The target was an 8-oxo-dGTP diphosphatase from Alteromonadales, a type of enzyme that clears oxidized dGTP from the nucleotide pool.

Target sequence: MQQQTISIAIVRNHHEQFLISRRQAGQHLAGKWEFPGGKVENGETTENAMIRELKEEVGLTAIDYQLFDALDFQYDELHLSLHFYLVTTFAYDAVAQEGQVIKWVSGAELTEYDFPKANMSVIRRLL

The binder was an antibody Fv, starting from: VH: QVQLQQSGPDVVRPGVSVKISCKGSGYTFTDRSIHWVKQSHAKSLEWIGVIDPLFDEIKYNQKFKGKAAITVDKSSSTAYLELARLTSEDSAIYYCASSHGFGPLLYWGQGTSVTVSS VL: DIVLTQSPATLSVTPGDSVSLSCRASQTIDDELHWYQQKSHESPRLLIKYADILNSGIPSRFSGSGSGTDFTLSINSVETEDFGMYFCQQNDDSPITFGAGTKLELK

Folding the sequences together gives this model.
């Protein structure tokens, strides 16, 4: 049984819009949408991983944030520990840094997008 | 404000092809995917496929490979469904519908009736 | 392909009745189940997203529930404009599939 810790940034701007992204994979038109985030590295806190991943993926520096939700998800032989931070104040403008598609969407629009199953419970809490 | 306007009905002979259009308005055309759905007179709905007009990425229901071809013209904000080598089994109403990727089918065109008559 | 089985095939009711329509999936699809209404001579319209989320502009008498394999669309106090076909649809796996529909009709 493998374990993986993932930190996720739910970024909300002053227009009450959320930053979402989808990686462009040539064969994955049906690919799911996601919030910025990634693996927590060795010796790294979930907080610092969220901050690092947000900057790496979209060029934002998180300023005000808090842990919004943490949940576990079992996928085959992989156990995922997911930590969702709500980021409400940040510096710079979001720019895709890794070739992904990014969008700002309202809370009502979030449910128009197909997200991983683990994310849907968190999205319901945002509404 | 999202609107999908489809071309009018077609009555065609067996063996020919038909091309159905779906013009999107009220949004930036490349922001949404376009799906095609067949509704036979038994009222069943069958998904044909989807195109992402930003990247020209297409996914087909395997059942419709070789029958259906999905394309877009970004300059006219129009998606197309071409149906080849028509038989009576292709007589149906064909819908286009918008989504974000593989998500829920948010807005639907009015439908295009295709009748294959000998 | 994931098979969605809708029941009943036809449901005859009087306006004001409350009803439930069933959709069962051949395998777990978690909450990747959506409901559409199709009135006579109209295109489908989205009612419910992700099993239980009411689509914008849809009357609150419509609601959805369920997860995994068993899903329900409920209409509290049916109105005359509610008669028509109701389809469930999954997008958990390709190809996207629909149920055969439930016809809601005047008794």
């Amino acid at each position: 049984m493998q374990q993986q810790t993932i930190s996720i940034a739910i970024v909300r701007n002053h227009h009450e819009q959320f930053l979402i992204s989808r990686r462009q994979a040539g064969q994955h038109l049906a690919g799911k949408w996601e919030f910025p985030g990634g693996k927590v590295e060795n010796g790294e806190t979930t907080e610092n991983a969220m901050i690092r991943e947000l900057k790496e993926e979209v060029g934002l520096t998180a300023i005000d944030y808090q842990l919004f939700d943490a949940l576990d998800f079992q996928y085959d032989e992989l156990h995922l520990s997911l930590h969702f931070y709500l980021v409400t104040t940040f510096a710079y403008d979001a720019v895709a840094q890794e070739g992904q598609v990014i969008k700002w969407v309202s809370g009502a629009e979030l449910t128009e997008y197909d997200f991983p199953k683990a994310n849907m419970s968190v999205i319901r809490r945002l509404l | 404000q999202v609107q999908l306007q489809q071309s009018g009905p077609d009555v065609v002979r067996p063996g020919v092809s038909v091309k159905i259009s779906c013009k999107g308005s009220g949004y930036t055309f490349t922001d949404r995917s376009i799906h095609w759905v067949k509704q036979s007179h038994a009222k069943s709905l069958e998904w044909i496929g989807v195109i992402d007009p930003l990247f020209d990425e297409i996914k087909y229901n395997q059942k419709f490979k070789g029958k259906a071809a999905i394309t877009v013209d970004k300059s006219s904000s129009t998606a197309y469904l071409e149906l080849a080598r028509l038989t009576s089994e292709d007589s149906a109403i064909y819908y286009c519908a918008s989504s974000h990727g593989f998500g829920p089918l948010l807005y639907w065109g009015q439908g295009t009736s295709v009748t294959v008559s000998s | 392909d994931i098979v969605l089985t809708q029941s009943p095939a036809t449901l005859s009711v009087t306006p004001g009745d409350s009803v439930s329509l069933s959709c069962r999936a051949s395998q777990t699809i978690d909450d990747e189940l959506h409901w559409y209404q199709q009135k006579s001579h109209e295109s489908p319209r989205l009612l419910i997203k992700y099993a239980d989320i009411l689509n914008s502009g849809i009357p609150s008498r419509f609601s959805g529930s369920g997860s995994g394999t068993d899903f329900t669309l409920s209409i509290n106090s049916v109105e005359t404009e509610d008669f028509g076909m109701y389809f469930c649809q999954q997008n958990d796996d390709s190809p996207i599939t629909f149920g055969a529909g439930t016809k809601l009709e005047l008794k």

The site spanned strand residues Arg22, Val101 and Lys103, loop residues including Gln24, Trp33, Tyr113 and Asp114, and helical residues including Thr111, Glu112, Lys117, Met120 and Arg124. Binder residues are marked HC (heavy chain) or LC (light chain), and unmarked residues are the target's. Numbering runs sequentially along each chain.

All structures and effects here were computed, with outcomes judged at the predicted interface, and none was measured. Each mutant was built on and compared with the best design so far, the incumbent.

The binder with HC Gly103→Ser + HC Leu106→Ile + LC Asp92→Tyr was a weaker predicted hit than the starting design. In CDR-L3, tyrosine lay against Lys117 but could not replace the aspartate's salt bridge, and LC Asp30 lost its bridge to that lysine too. The two CDR-H3 positions kept their contacts, so lost charge pairing seemed the likeliest cause.

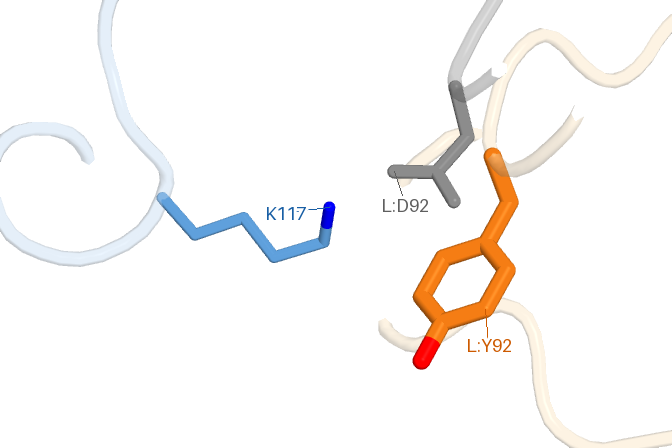
LC Asp92→Tyr beside Lys117, with the old side chain gray, the new one orange and the target's residues blue. In every panel, a dashed line is a polar contact in that particular model; the text follows the consensus of the predictions, so the two can differ.

Honestly, the HC Asp52→Leu + HC Gly103→Tyr + LC Asp30→Glu mutant looked like a step backward in the predictions. The pose shifted, and HC Tyr103 made a backbone hydrogen bond to Asp114. However, leucine in CDR-H2 gave up the Arg22 salt bridge and only grazed Ala30 and Gly31, while the longer LC Glu30 no longer paired with Lys117. Either loss could have mattered.

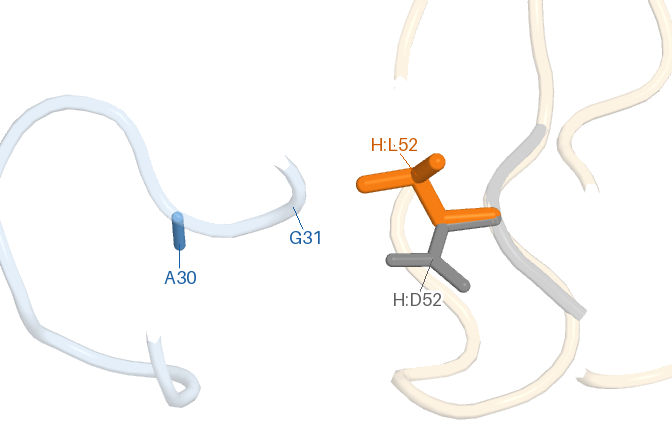
HC Asp52→Leu near Ala30 and Gly31, with the old binder laid onto the new pose.

What HC Asp31→Thr + HC Ser33→Thr did to predicted binding was weaken it. In CDR-H1, HC Asp31 had made a backbone hydrogen bond to Lys103, and HC Ser33 had brushed Leu29. Neither threonine held a steady contact, perhaps because branched side chains changed how the loop sat.

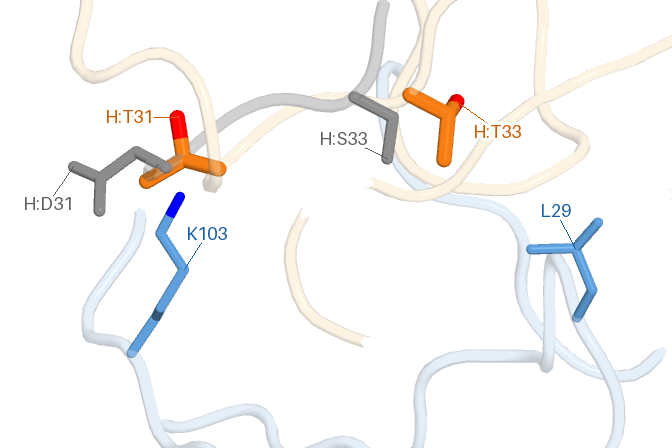
HC Asp31→Thr + HC Ser33→Thr, with Leu29 and Lys103.

With HC Phe102→Trp + LC Ile53→Ser, the binder was a far weaker predicted hit. HC Phe102 in CDR-H3 had rested on Ala30, and LC Ile53 in CDR-L2 on Thr111 and Arg124. The mutant could not be placed reliably, leaving no new contacts to read. Crowding by tryptophan and lost hydrophobic contact at the serine were both plausible.

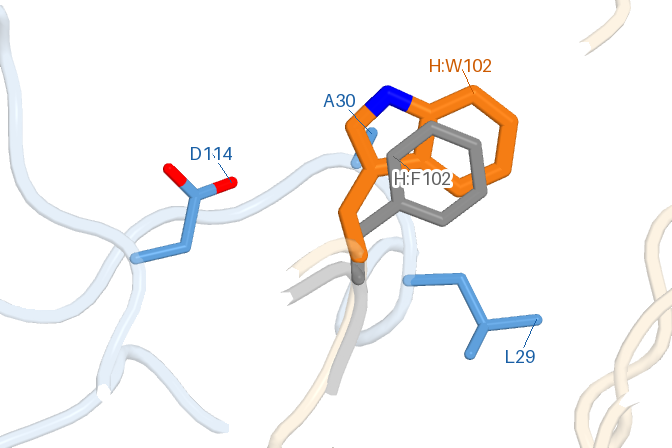
HC Phe102→Trp, with Leu29, Ala30 and Asp114.

The HC Phe55→Ile + HC Pro104→Asp + LC Asp31→Glu mutant looked like a large step backward in the model. The CDR-H2 phenylalanine had covered Gln24 and Val101, whereas isoleucine made no lasting contact. HC Asp104 only skimmed Thr111, and LC Glu31 lost the salt bridge to Arg124. New bridges elsewhere, to Lys103 and Glu112, apparently did not compensate.

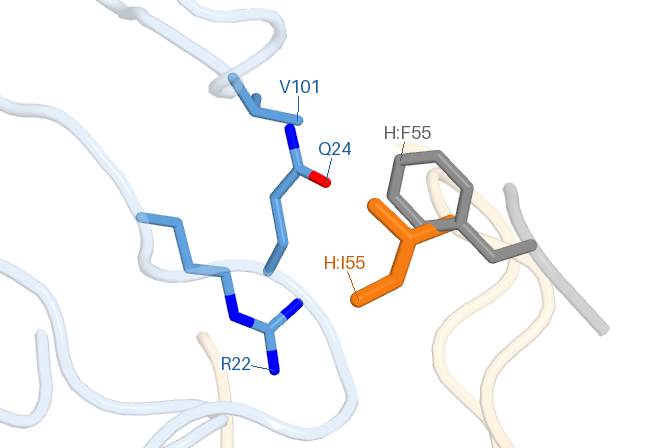
HC Phe55→Ile, with Arg22, Gln24 and Val101.

HC Gly101→Ser + LC Tyr50→Trp strengthened predicted binding. Glycine had hardly touched the target, but serine gave CDR-H3 hydrogen bonds to the backbone of Leu29 and Gly31. In CDR-L2, tryptophan traded tyrosine's bonds to the Tyr113 and Asp114 backbone for one to the Thr111 backbone. Its broader ring kept the Met120 contact and also covered Thr111 and Asp114. Either edit could have helped, and both were carried forward.

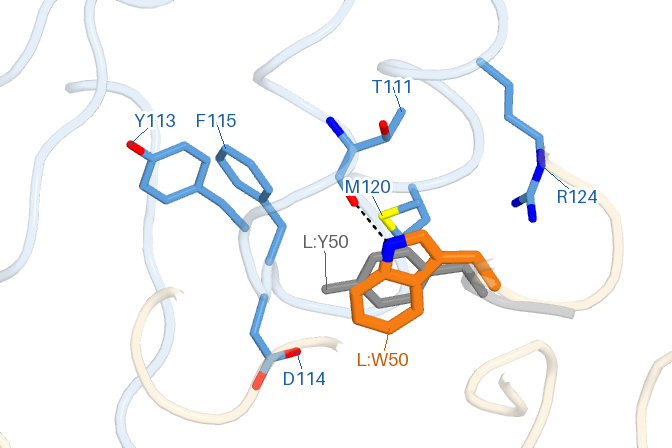
LC Tyr50→Trp among Thr111, Tyr113, Asp114, Phe115, Met120 and Arg124.

The binder with HC Phe102→Leu + HC Gly103→Ser + LC Asn55→His was a stronger predicted hit than the incumbent. Both CDR-H3 positions touched the target only lightly, before and after. Histidine in CDR-L2 settled against Glu112, where asparagine had made no steady contact. HC Phe55 also reached Arg23, and HC His100 gained a backbone hydrogen bond to Trp33, suggesting a broader adjustment of fit. All three edits stayed.

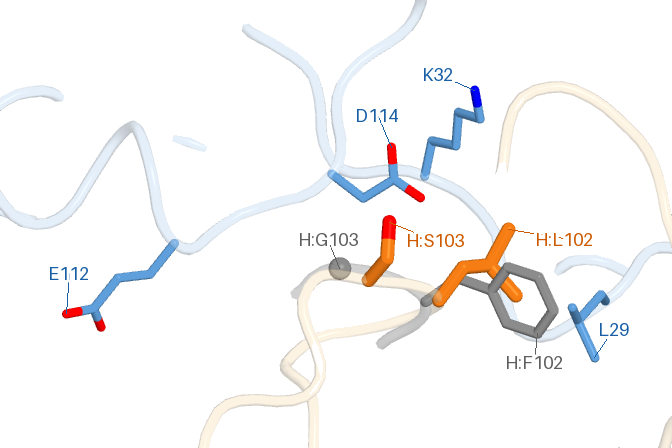
HC Phe102→Leu + HC Gly103→Ser, with Leu29, Lys32, Glu112 and Asp114.

The HC Leu54→Met + HC Leu106→Ile mutant looked like a predicted setback. HC Leu54 had sat against Val101, but methionine did not hold that contact here, and neighboring HC Phe55 slipped off Arg23. HC Ile106 still met Glu112, so the visible losses lay in CDR-H2.

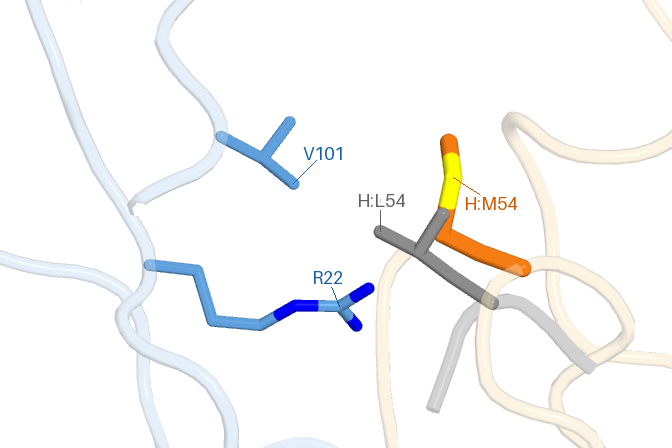
HC Leu54→Met, with Arg22 and Val101.

The predicted effect of HC Asp52→Gly + LC Asp52→Gly was to weaken binding. Removing these carboxylates broke salt bridges to Arg22 and Arg124, respectively. CDR-H2 found new contacts with His28 and Leu29, but HC Phe55 left Arg23 and Gln24. The HC aspartate may have positioned its loop as well as pairing a charge.

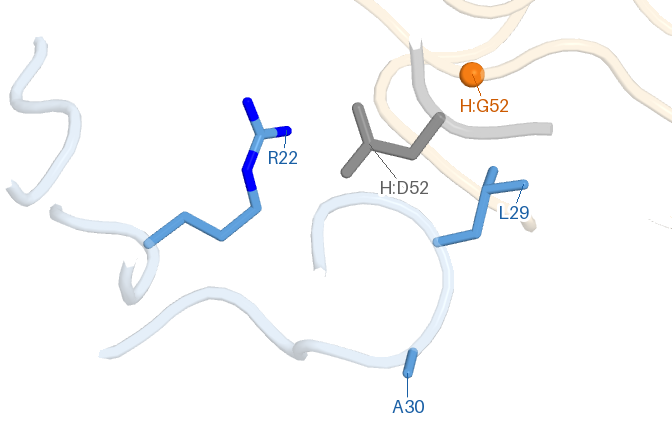
HC Asp52→Gly, with Arg22, Leu29 and Ala30.

HC Glu57→Ser + HC Leu106→Ile + LC Asp92→Tyr gave a much weaker predicted hit. The CDR-H2 glutamate had hydrogen-bonded to the backbone of Ala25 and Gly26, which serine seemed too short to do. HC Ile106 stayed on Glu112, while LC Asp92 and LC Asp30 again lost their bridges to Lys117. Losing polar anchors on both chains may explain the size of the drop.

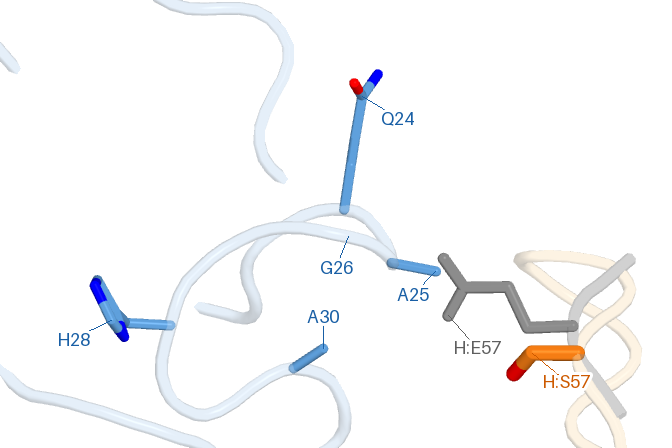
HC Glu57→Ser, with Gln24, Ala25, Gly26, His28 and Ala30.

Honestly, the HC Leu106→Ile + LC Asp92→Tyr + LC Ser94→Asp mutant looked like a step back in the model. LC Tyr92 had no stable contact in place of the Lys117 bridge. Position 94 stayed off the target as either residue, so an acid farther along CDR-L3 was no substitute. HC Ile106 again kept Glu112.

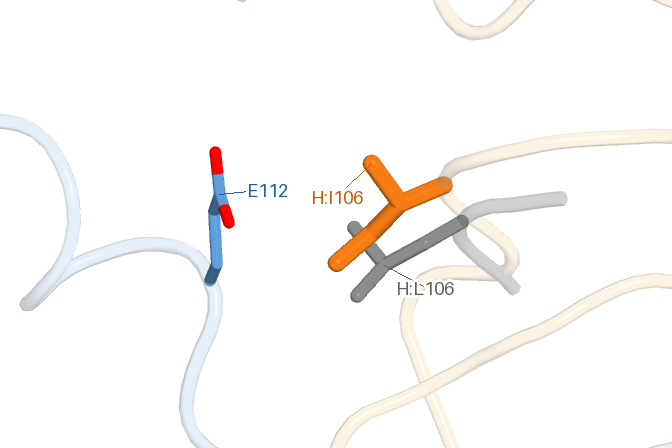
HC Leu106→Ile beside Glu112.

What HC Phe55→Ser + HC His100→Val did to computed binding was weaken it. In CDR-H3, valine preserved histidine's contacts with Glu112 and Tyr113 and its backbone bond to Trp33. Serine lost all of the phenylalanine's packing against Arg22, Arg23 and Gln24. As with isoleucine earlier, this suggested that the patch suited a broad ring.

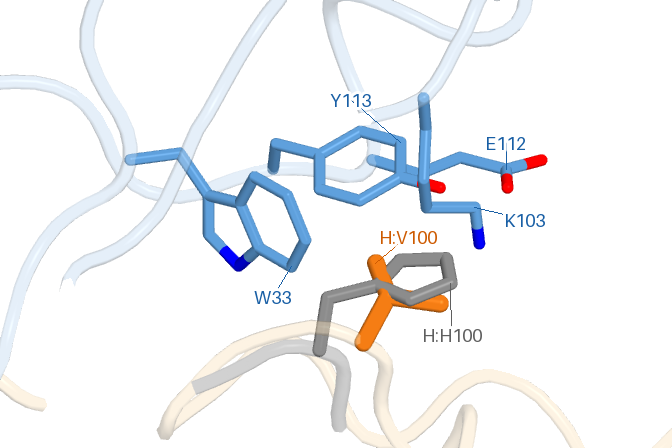
HC His100→Val, with Trp33, Lys103, Glu112 and Tyr113.

The binder with HC Leu54→Met + LC Asp31→Glu + LC Leu54→Ser was a predicted hit comparable to the incumbent, which stayed in place. This time methionine kept the Val101 contact, and LC position 54 remained off the target. LC Glu31 again lost the Arg124 bridge, with no net cost. That bridge may have been dispensable because LC Asp52 also paired with the arginine.

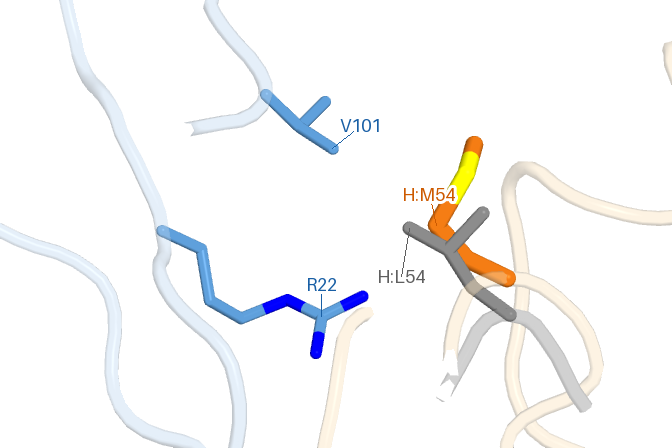
HC Leu54→Met, with Arg22 and Val101.

The HC Pro53→Leu + HC Leu54→Met + HC Pro104→Ile mutant looked like an improvement in the predictions. Position 53 stayed off the target, methionine reached Trp33 as well as Val101, and isoleucine gave up proline's contact with Glu112. HC Ser101, HC Leu102 (through its backbone) and HC Ser103 all gained hydrogen bonds to Asp114, and LC Glu32 no longer sat close to that like charge. Removing the prolines may have let both loops resettle, although no edit was tested alone.

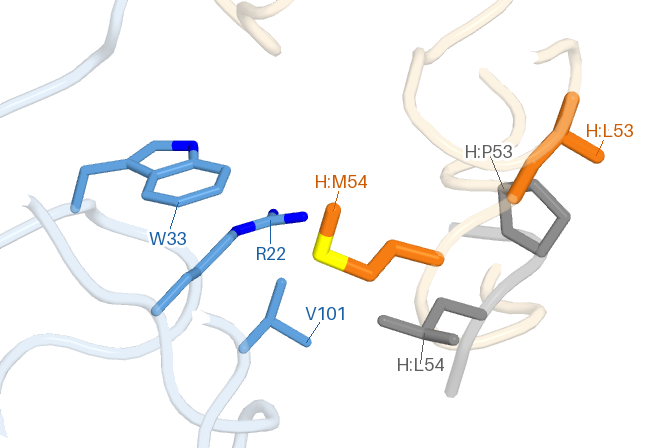
HC Leu54→Met + HC Pro53→Leu, with Arg22, Trp33 and Val101.

That mutant was the overall best, with a confidently modelled interface and far better predicted binding than the start. It carried HC Pro53→Leu + HC Leu54→Met + HC Gly101→Ser + HC Phe102→Leu + HC Gly103→Ser + HC Pro104→Ile + LC Tyr50→Trp + LC Asn55→His.

Final sequence: VH: QVQLQQSGPDVVRPGVSVKISCKGSGYTFTDRSIHWVKQSHAKSLEWIGVIDLMFDEIKYNQKFKGKAAITVDKSSSTAYLELARLTSEDSAIYYCASSHSLSILLYWGQGTSVTVSS VL: DIVLTQSPATLSVTPGDSVSLSCRASQTIDDELHWYQQKSHESPRLLIKWADILHSGIPSRFSGSGSGTDFTLSINSVETEDFGMYFCQQNDDSPITFGAGTKLELK

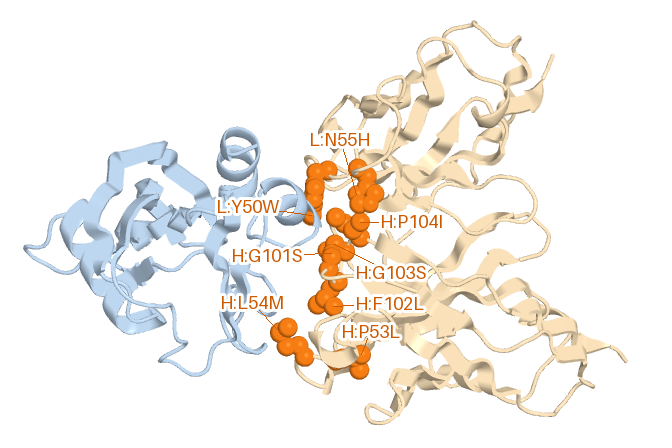
The whole final complex, with the target pale blue, the binder pale orange and side chains that differ from the start as orange spheres.

The predictions favored acids facing the target's basic residues: HC Asp52 at Arg22, LC Asp30, LC Glu32 and LC Asp92 at Lys117, and LC Asp52 at Arg124, with LC Asp31 seemingly less important. The acidic Asp114 suited neutral hydrogen-bond donors, supplied by HC Ser101, HC Ser103 and the backbone between them.

For packing, they favored broad rings at HC Phe55, over Arg22 to Gln24, and LC Trp50, against Met120. LC Ile53 covered Thr111 and Arg124, while HC His100 and HC Leu106 covered Glu112. HC Met54 reached Trp33 and Val101 only in the mutant lacking both prolines.

The predictions argued against removing the acids at HC 52, HC 57, LC 52 or LC 92, shrinking HC Phe55, putting threonines at HC 31 and 33, or combining HC Trp102 with LC Ser53. Because edits always came in groups, these preferences remained inferences about individual positions.